User: The target is a DUF6916 domain-containing protein from Pseudonocardiales, possibly just one domain of it. Where does my antibody Fv sit on it?

Target: MSPLPERSDYKYSVGKAFTATRGKDTYQLRLVRISDVTGAIAKQRELSFMLIFDVGGASPMPDGIYTVRRFGVRTHALFMSGIGSPRSMQALMNRSV

Starting Fv: VH: EVQLVESGGGLIQPGGSLRLSCAASGLELRYYNIHWVRQAPGKGLEWVSVLQYKGSSTYADSVKGRFTISRNNSKNTLYLQMNSLRAEDTAIYYCARLNVSNTSSWGQGTLVTVSS VL: DIQMTQSPSSVSASVGDRVTITCRASQGIDIAVAWYQQKPGKAPQLLIYAAILLGSGVPPRFSGSGSGTDFTLTITSLQPEDFASYYCQQLLDTDRPTFGGGTKVEIK

In silico complex, binder last:
């Protein structure tokens, strides 16, 4: 099992390509930004974050858990959901317990 | 703003059939997994069915074989066809987008009463 | 199926009280938990998502905690508008997203 995701796993990959997979489905992503989580207090920023992705290609990307990969970055399973369209996705990580 | 509006509830005798509708605005149903959830009078929430955006469907054991979930993309409307209705199917039926994030949404519900 | 065991089934409380509601999942579900508030005659409304994060417009007297199998909803100073039913839901299995049995919070 991969270690839990940290903000530092992604901070140097803004603008870069990732691949998300779930079963047979594969999606090409570009990391647009790392943002604070709605509803979190400021001191939780290191443990809670969102990755905002643009989704490439024509296929819609449904909500779900995806394995998100990029060469040189630790691979993580992330909870992903659409942000008003199938071309914009958020990946939510929240470990502030 | 996302709105989900259920309709088609009513009073029906046991063994009868009814079709519920869930009209959506602010969200294109074809891109999302959309659920039916019901609540019997004075009881808790019970998941009923999901239609996955790819078109596959899953049902609670209590309704499997009797209920069919479907969608009309041009009308942006989800349906629940309920056949062989029983008294225990009496409930308010909600349609909902359900996920781990803050993008979940619920309709206001439609009442189905199955009574002699 | 992932079962959600919610307790207590009801709470009798006064304005200003602290109320704690728990859910236990039958297997690990990470942070894939939502909490809903439901007032009589109304649809459920999202209260907490991802185990700890406040839904839109939810006041800070509500808080969620836990990960894995044990989850808690806390109301730190009960207000008149908080008398309602509360439900947890697991969202790890998106094909069968089961609910806890519910907790009715009533005025003492």
């Amino acid at each position: 099992m991969s270690p839990l995701p940290e903000r530092s796993d992604y901070k140097y990959s803004v603008g870069k390509a990732f691949t998300a997979t779930r079963g047979k489905d594969t999606y090409q992503l570009r990391l647009v930004r790392i943002s604070d989580v709605t509803g979190a207090i400021a001191k939780q920023r290191e443990l809670s974050f969102m990755l905002i992705f643009d989704v490439g290609g024509a296929s819609p990307m449904p909500d779900g858990i995806y394995t998100v990969r990029r060469f040189g970055v630790r691979t993580h399973a992330l909870f992903m959901s659409g942000i008003g369209s199938p071309r914009s996705m958020q990946a939510l990580m929240n470990r502030s317990v | 703003e996302v709105q989900l509006v259920e309709s088609g509830g009513g009073l029906i005798q046991p063994g009868g059939s009814l079709r519920l509708s869930c009209a959506a605005s602010g969200l294109e149903l074809r891109y999302y997994n959309i659920h039916w959830v019901r609540q019997a009078p004075g009881k808790g929430l019970e998941w009923v069915s999901v239609l996955q955006y790819k078109g596959s469907s899953t049902y609670a054991d209590s309704v499997k074989g009797r209920f069919t979930i479907s969608r009309n993309n041009s009308k942006n409307t989800l349906y629940l066809q309920m056949n062989s209705l029983r008294a225990e199917d009496t409930a308010i039926y909600y349609c909902a987008r359900l996920n781990v994030s803050n993008t979940s949404s619920w309709g206001q519900g439609t009442l189905v009463t199955v009574s002699s | 199926d992932i079962q959600m065991t919610q307790s207590p089934s009801s709470v009798s409380a006064s304005v200003g009280d602290r109320v704690t509601i728990t859910c236990r999942a039958s297997q690990g579900i990470d942070i894939a938990v939502a909490w809903y508030q439901q007032k009589p005659g109304k649809a459920p409304q999202l209260l907490i998502y991802a185990a700890i994060l406040l839904g839109s417009g939810v006041p800070p007297r509500f808080s969620g905690s836990g990960s894995g199998t044990d989850f808690t909803l806390t109301i730190t100073s009960l207000q008149p508008e908080d008398f309602a039913s509360y439900y947890c839901q697991q969202l790890l299995d998106t094909d069968r997203p089961t609910f806890g049995g519910g907790t009715k919070v009533e005025i003492k």

Expert: It covers strand residues including Phe79, Ser81, Gln90, Leu92 and Asn94, plus loops around Val37 and Asp63. Numbering is sequential along each chain. All structures and binding effects here are computed predictions, not measurements.

User: Heavy-chain Lys54 forms a salt bridge with target Asp25, and heavy-chain Thr103 grazes target Ser81 and Gly82. What do p.Lys54Ser and p.Thr103Val together do to binding?

Expert: Predicted binding becomes weaker. Losing the salt bridge may matter, but there is no reliable pose to interpret.

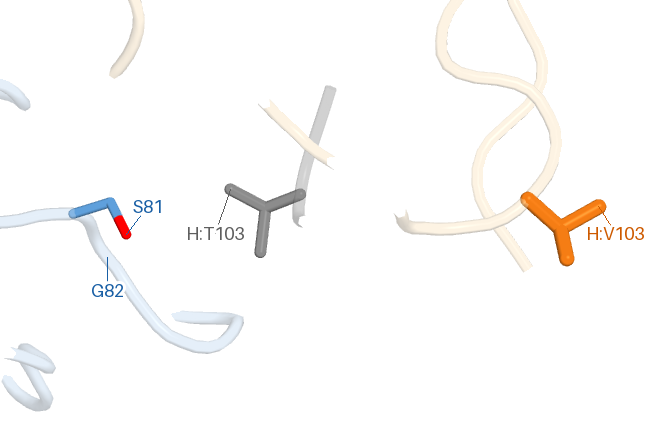
Heavy-chain p.Thr103Val is overlaid on the earlier pose, with the old side chain gray, the new one orange, and target Ser81 and Gly82 blue. The close-ups each come from a single predicted structure, whose polar contacts are dashed; the text goes by what most predictions agree on, which may be fewer bonds.

User: Heavy-chain Tyr31 rests against target Pro60 and Pro86; light-chain Asp30 contacts target Phe79 and pairs with Arg95. Do p.Tyr31Leu and p.Asp30Thr weaken or strengthen association?

Expert: They are predicted to weaken it. The pose is uncertain, though removing an aromatic ring and a charge could each cost something.

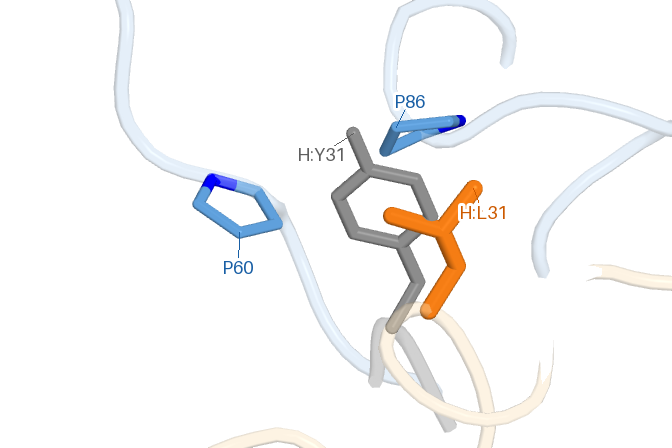
Heavy-chain p.Tyr31Leu is overlaid on the earlier pose beside target Pro60 and Pro86.

User: Light-chain Ala50 hydrogen-bonds through its backbone to target Asn94. True or false: p.Ala50Ile boosts affinity.

Expert: False; predicted affinity stays about level, so the starting design remains. Isoleucine finds no stable contact, and light-chain Ile31 leaves target Phe79. The extra bulk apparently offers nothing.

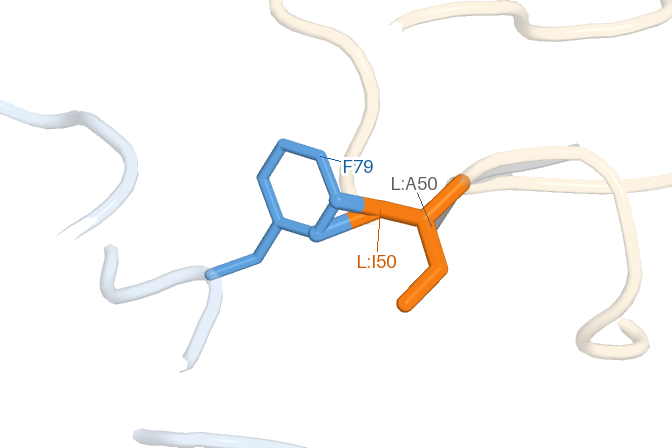
Light-chain p.Ala50Ile appears near target Phe79, with the old binder overlaid on the new pose.

User: Light-chain Ile52 lies against target Asn94. Would p.Ile52Thr bind better or worse than the running best?

Expert: Better, by prediction, and it carries forward. Threonine hydrogen-bonds to Asn94, whose amide probably suits a hydroxyl more than a hydrocarbon.

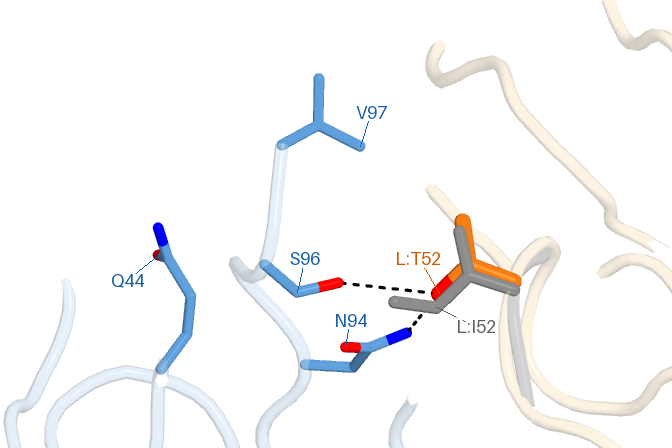
Light-chain p.Ile52Thr is shown with target Gln44, Asn94, Ser96 and Val97.

User: Heavy-chain Tyr32 only brushes the target around Asp63 and Gly82; heavy-chain Ser101 hydrogen-bonds to target Ser81 and Gln90. Tell me whether p.Tyr32Arg with p.Ser101Leu leaves binding better or worse.

Expert: Better in the model, and both are kept. Arginine hydrogen-bonds to the target's Met61 backbone, while leucine, in CDR-H3, spreads across Phe79, Met80, Ser81, Gln90 and Leu92. Either the new bond or the covered nonpolar surface could explain the gain.

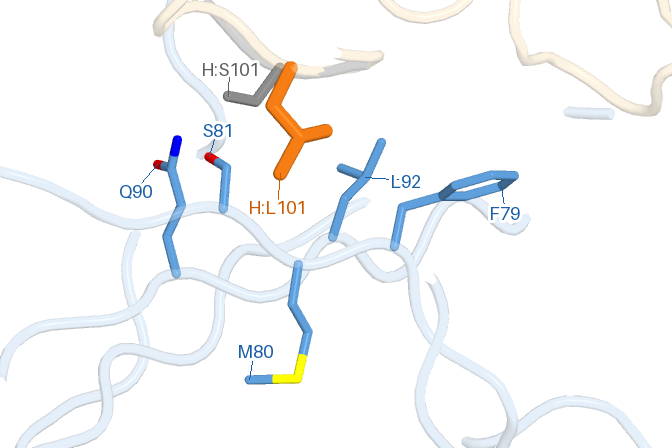
Heavy-chain p.Ser101Leu is shown with target Phe79, Ser81, Gln90 and Leu92.

User: Heavy-chain Asn99 hydrogen-bonds to target Asp63; light-chain Gly55 has no lasting contact. What follows from p.Asn99Thr with p.Gly55Asn?

Expert: Predicted binding strengthens, making this the running best. Threonine settles against target Ser81, while the new asparagine finds no partner. Heavy-chain Arg32 gains a salt bridge with Asp63, perhaps because that carboxylate is freed, though neither substitution is tested alone.

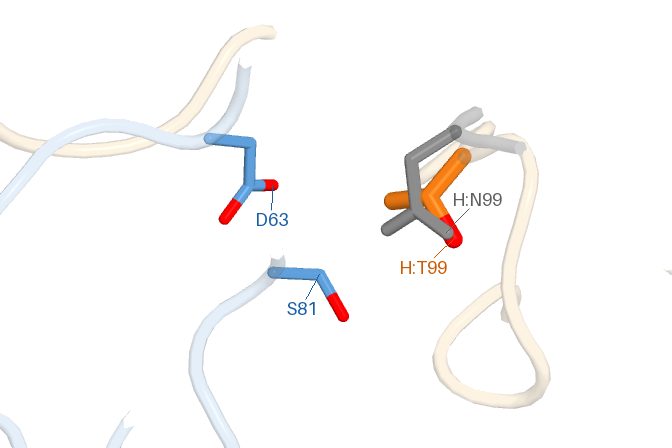
Heavy-chain p.Asn99Thr is shown with target Asp63 and Ser81.

User: Heavy-chain Arg97 pairs with target Asp63 and hydrogen-bonds to the Gly82 backbone; light-chain Leu53 touches target Val37 and Leu92. Do p.Arg97Pro and p.Leu53Phe weaken or strengthen association?

Expert: They greatly weaken the modelled association. Phenylalanine reaches more target residues, but proline makes neither of arginine's interactions and may distort CDR-H3, which probably outweighs any added packing.

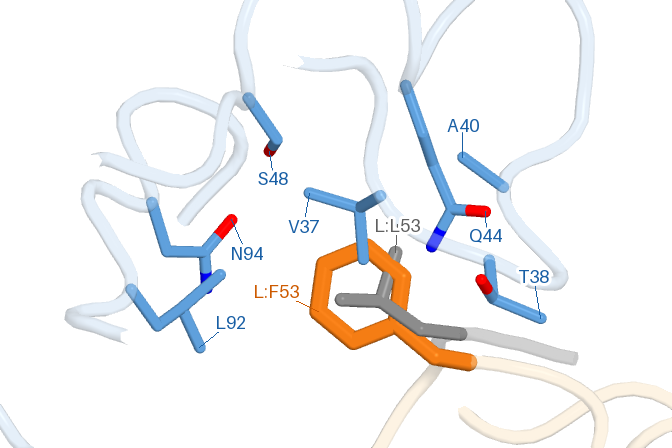
Light-chain p.Leu53Phe is shown with target Val37, Gln44, Leu92 and Asn94.

User: Heavy-chain Leu101 covers target Phe79, Met80, Gln90 and Leu92; light-chain Leu54 touches target Thr38 and Gly39, with a backbone hydrogen bond to Thr38. True or false: p.Leu101His with p.Leu54Ser raises affinity.

Expert: False; predicted affinity falls. Histidine keeps the packing and adds hydrogen bonds to target Ser81, Gln90 and the Phe79 backbone, but serine nearly lets go of the Thr38 loop. That loss, or the cost of burying histidine, may be responsible.

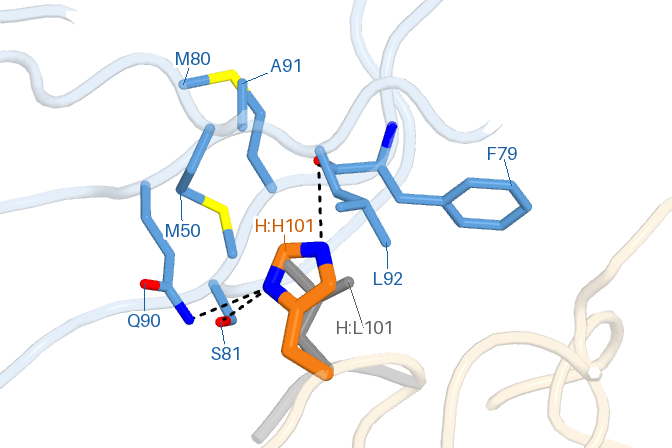
Heavy-chain p.Leu101His is shown with target Phe79, Ser81 and Gln90.

User: Heavy-chain Arg32 holds the target's Met61 backbone and Asp63; light-chain Leu53 meets target Val37 and Leu92. Would p.Arg32Met with p.Leu53Ile bind better or worse?

Expert: Worse than the running best, by prediction. Isoleucine retains both contacts, whereas neutral methionine only skims Asp63, so the missing arginine is the likelier cause.

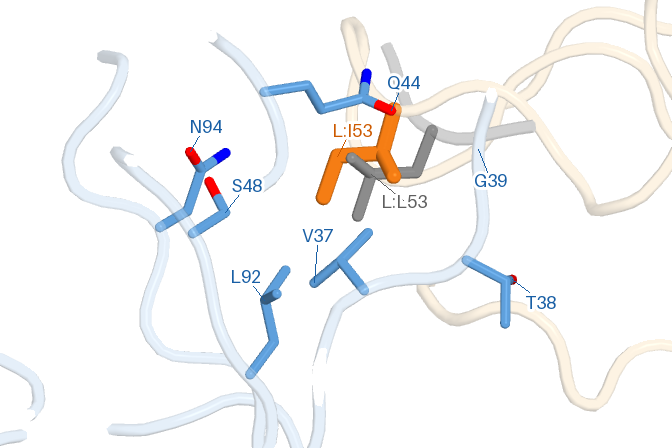
Light-chain p.Leu53Ile is shown with target Val37 and Leu92.

User: Heavy-chain Asn102 hydrogen-bonds to target Gln90; light-chain Ala32 sits against target Phe79. Tell me how p.Asn102Leu with p.Ala32Ser leaves binding.

Expert: Far worse in the model. Leucine touches Gln90 without hydrogen-bonding, and both the serine and heavy-chain Val100 lose Phe79. Each substitution plausibly mismatches its partner: hydrocarbon against an amide, hydroxyl beside an aromatic ring.

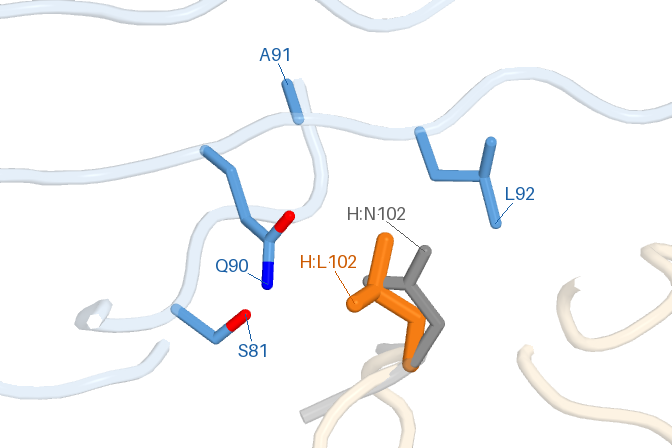
Heavy-chain p.Asn102Leu appears near target Ser81 and Gln90, with the old binder overlaid on the new pose.

User: Heavy-chain Thr99 and Thr103 both touch target Ser81, the latter with a hydrogen bond. What consequence do p.Thr99Leu and p.Thr103Ile have?

Expert: Predicted binding becomes much weaker. Leucine contacts target Asp63 and Ser81, while isoleucine loses the hydrogen bond and makes only glancing contact. This polar patch probably tolerates larger, greasy side chains poorly.

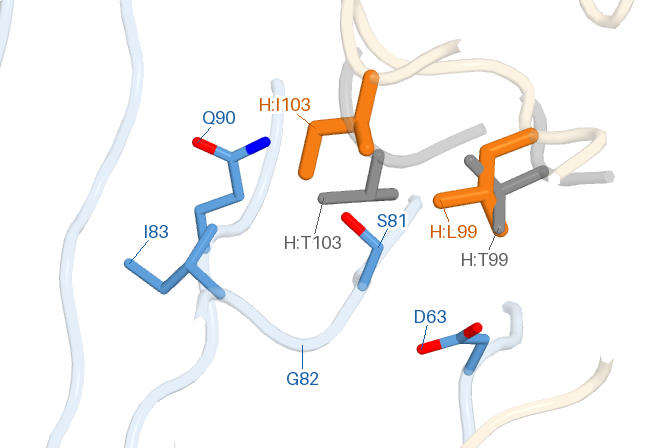
Heavy-chain p.Thr99Leu and p.Thr103Ile are shown with target Asp63, Ser81 and Gly82.

User: Heavy-chain Arg97 links target Asp63 and Gly82; light-chain Leu92 scarcely reaches target Ile65. Do p.Arg97Lys and p.Leu92Tyr weaken or strengthen association?

Expert: They are predicted to weaken it sharply. Tyrosine packs against Ile65 and lysine keeps the salt bridge, but the Gly82 bond disappears, as does heavy-chain Arg32's bridge to Asp63. Charge alone may not replace arginine's branched hydrogen-bonding group, although tyrosine could also contribute.

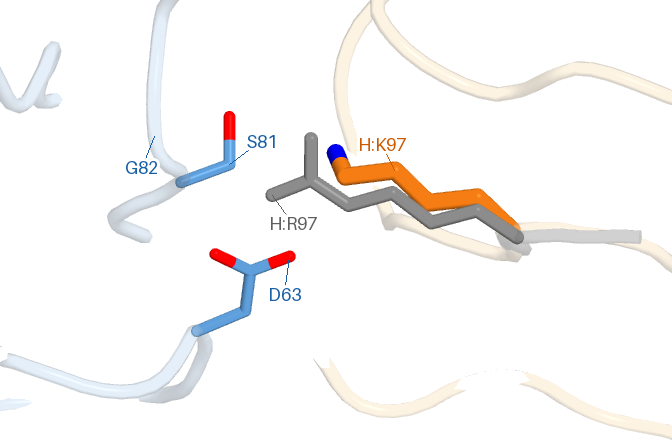
Heavy-chain p.Arg97Lys is shown with target Asp63, Ser81 and Gly82.

User: Heavy-chain Leu101 spans target Phe79, Met80, Gln90 and Leu92; light-chain Asp30 also touches Phe79. True or false: p.Leu101Gly with p.Asp30Ser boosts affinity.

Expert: False; computed affinity drops. Glycine hardly reaches Gln90 and Leu92, and serine has no stable contact. Less coverage of Phe79, or a floppier CDR-H3, could explain it.

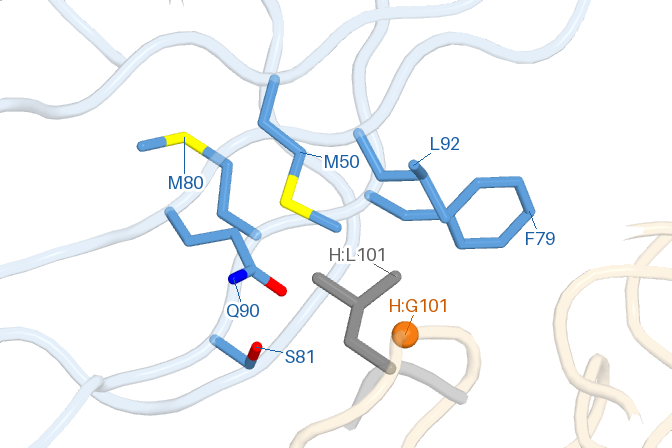
Heavy-chain p.Leu101Gly is shown with target Phe79, Gln90 and Leu92.

User: Heavy-chain Tyr53 hydrogen-bonds to target Arg22 and touches Pro62; light-chain Leu53 contacts target Val37 and Leu92. Would heavy-chain p.Tyr53Trp with light-chain p.Leu53Arg bind better or worse?

Expert: Far worse, by prediction. Tryptophan keeps only Pro62, and arginine only Val37. The lost hydrogen bond and a charge on a nonpolar patch are both plausible causes.

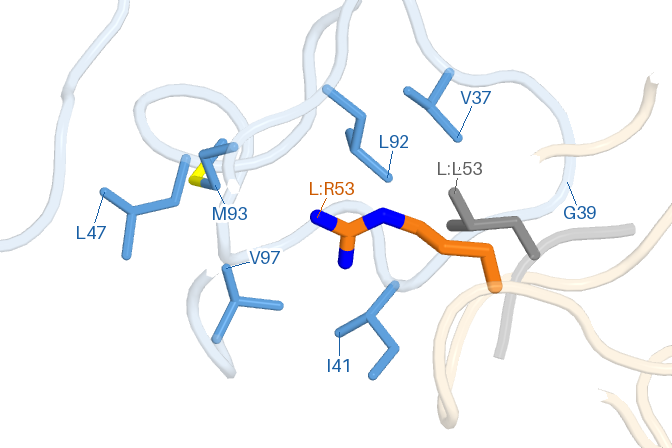
Light-chain p.Leu53Arg is shown with target Val37 and Leu92.

User: Heavy-chain Arg32 engages target Met61 and Asp63, and heavy-chain Leu101 covers the target's Phe79 patch. Tell me whether p.Arg32Leu with p.Leu101His leaves binding better or worse.

Expert: Predicted binding is far worse. Histidine again adds hydrogen bonds, but the new leucine has no lasting contact, and heavy-chain Asn102 loses its bond to target Gln90. Arginine's loss probably matters, though histidine's share is unresolved.

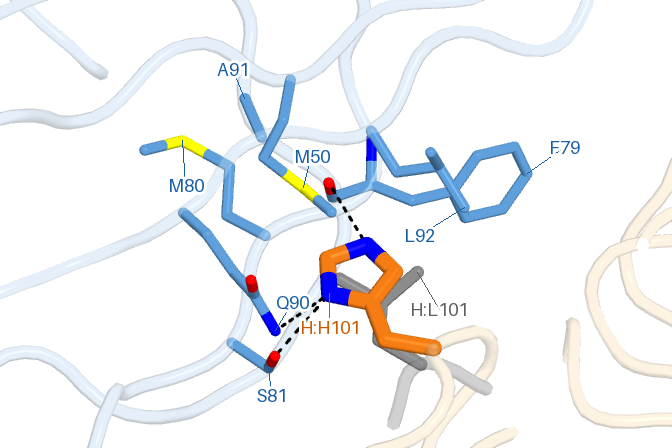
Heavy-chain p.Leu101His is shown with target Phe79, Ser81, Gln90 and Ala91.

User: Heavy-chain Ser56 has no stable contact; light-chain Thr52 now shares a backbone hydrogen bond with target Ala40. What do p.Ser56Pro and p.Thr52Asn do to binding?

Expert: Modelled binding becomes stronger, and both carry forward. Asparagine hydrogen-bonds to target Asn94 and Ser96 and touches Val97, probably helped by an amide that both donates and accepts. Proline finds no partner, so direct contacts cannot explain any benefit from it.

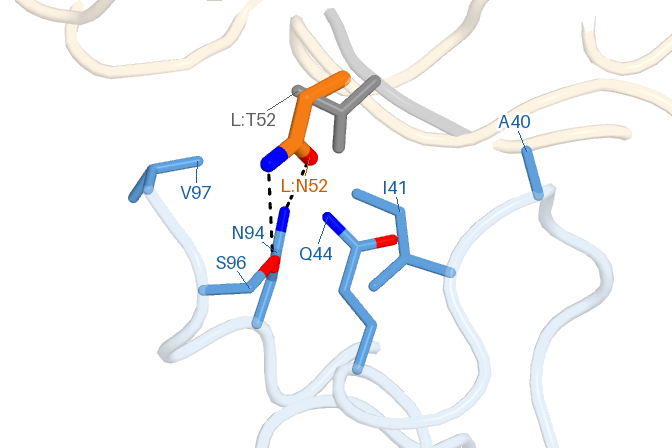
Light-chain p.Thr52Asn is shown with target Ala40, Asn94, Ser96 and Val97.

User: Heavy-chain Leu101 lies across target Phe79, Met80, Ser81, Gln90 and Leu92. Does p.Leu101Thr weaken or strengthen association?

Expert: Neither appreciably, by prediction, so leucine stays. Threonine hydrogen-bonds to Ser81 and Gln90, apparently offsetting the lost packing.

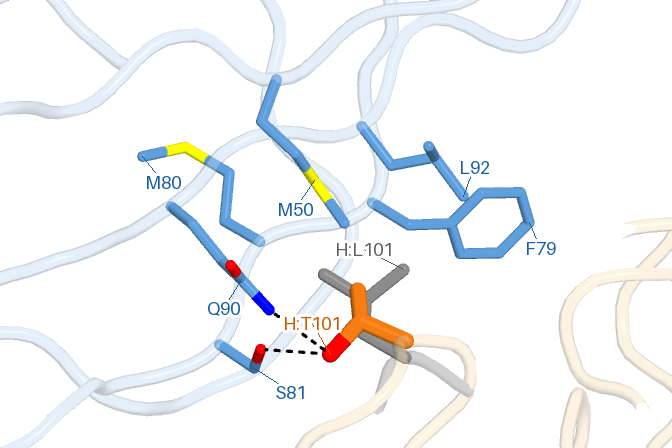
Heavy-chain p.Leu101Thr is shown with target Phe79, Ser81 and Gln90.

User: Which design is best overall?

Expert: It carries heavy-chain p.Tyr32Arg, p.Ser56Pro, p.Asn99Thr and p.Ser101Leu with light-chain p.Ile52Asn and p.Gly55Asn. It is predicted to bind far better than the start, with a confidently modelled interface.

Final Fv: VH: EVQLVESGGGLIQPGGSLRLSCAASGLELRYRNIHWVRQAPGKGLEWVSVLQYKGPSTYADSVKGRFTISRNNSKNTLYLQMNSLRAEDTAIYYCARLTVLNTSSWGQGTLVTVSS VL: DIQMTQSPSSVSASVGDRVTITCRASQGIDIAVAWYQQKPGKAPQLLIYAANLLNSGVPPRFSGSGSGTDFTLTITSLQPEDFASYYCQQLLDTDRPTFGGGTKVEIK

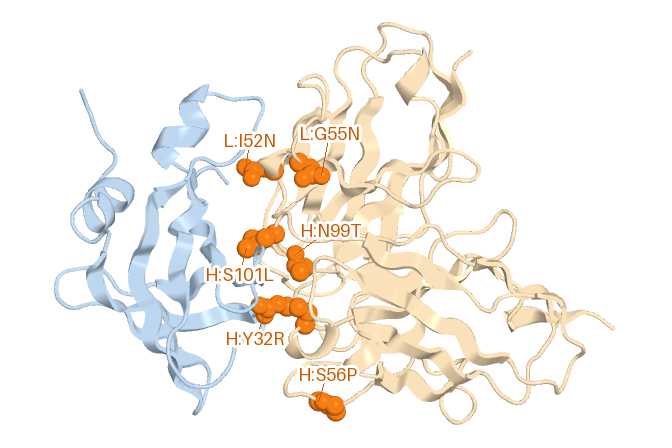
The final complex shows the target in pale blue, the binder in pale orange, and side chains that differ from the start as orange spheres.

User: What does this target want from a binder?

Expert: The predictions favor arginines at heavy-chain 32 and 97, engaging target Asp63 and nearby backbone. They also favor compact polar residues, heavy-chain Thr99, Asn102 and Thr103, against target Ser81 and Gln90. Heavy-chain 101 accepts either leucine's packing or threonine's hydrogen bonds.

On the light chain, they favor a polar residue at 52 facing target Asn94 and Ser96, leucine at 53 over target Val37 and Leu92, and continued coverage of target Phe79 from positions 30 to 32.

They disfavor replacing either arginine, putting greasy bulk at those polar CDR-H3 positions, stripping heavy-chain 101 to glycine, or charging light-chain 53. These warnings come from paired substitutions, so individual blame remains an inference.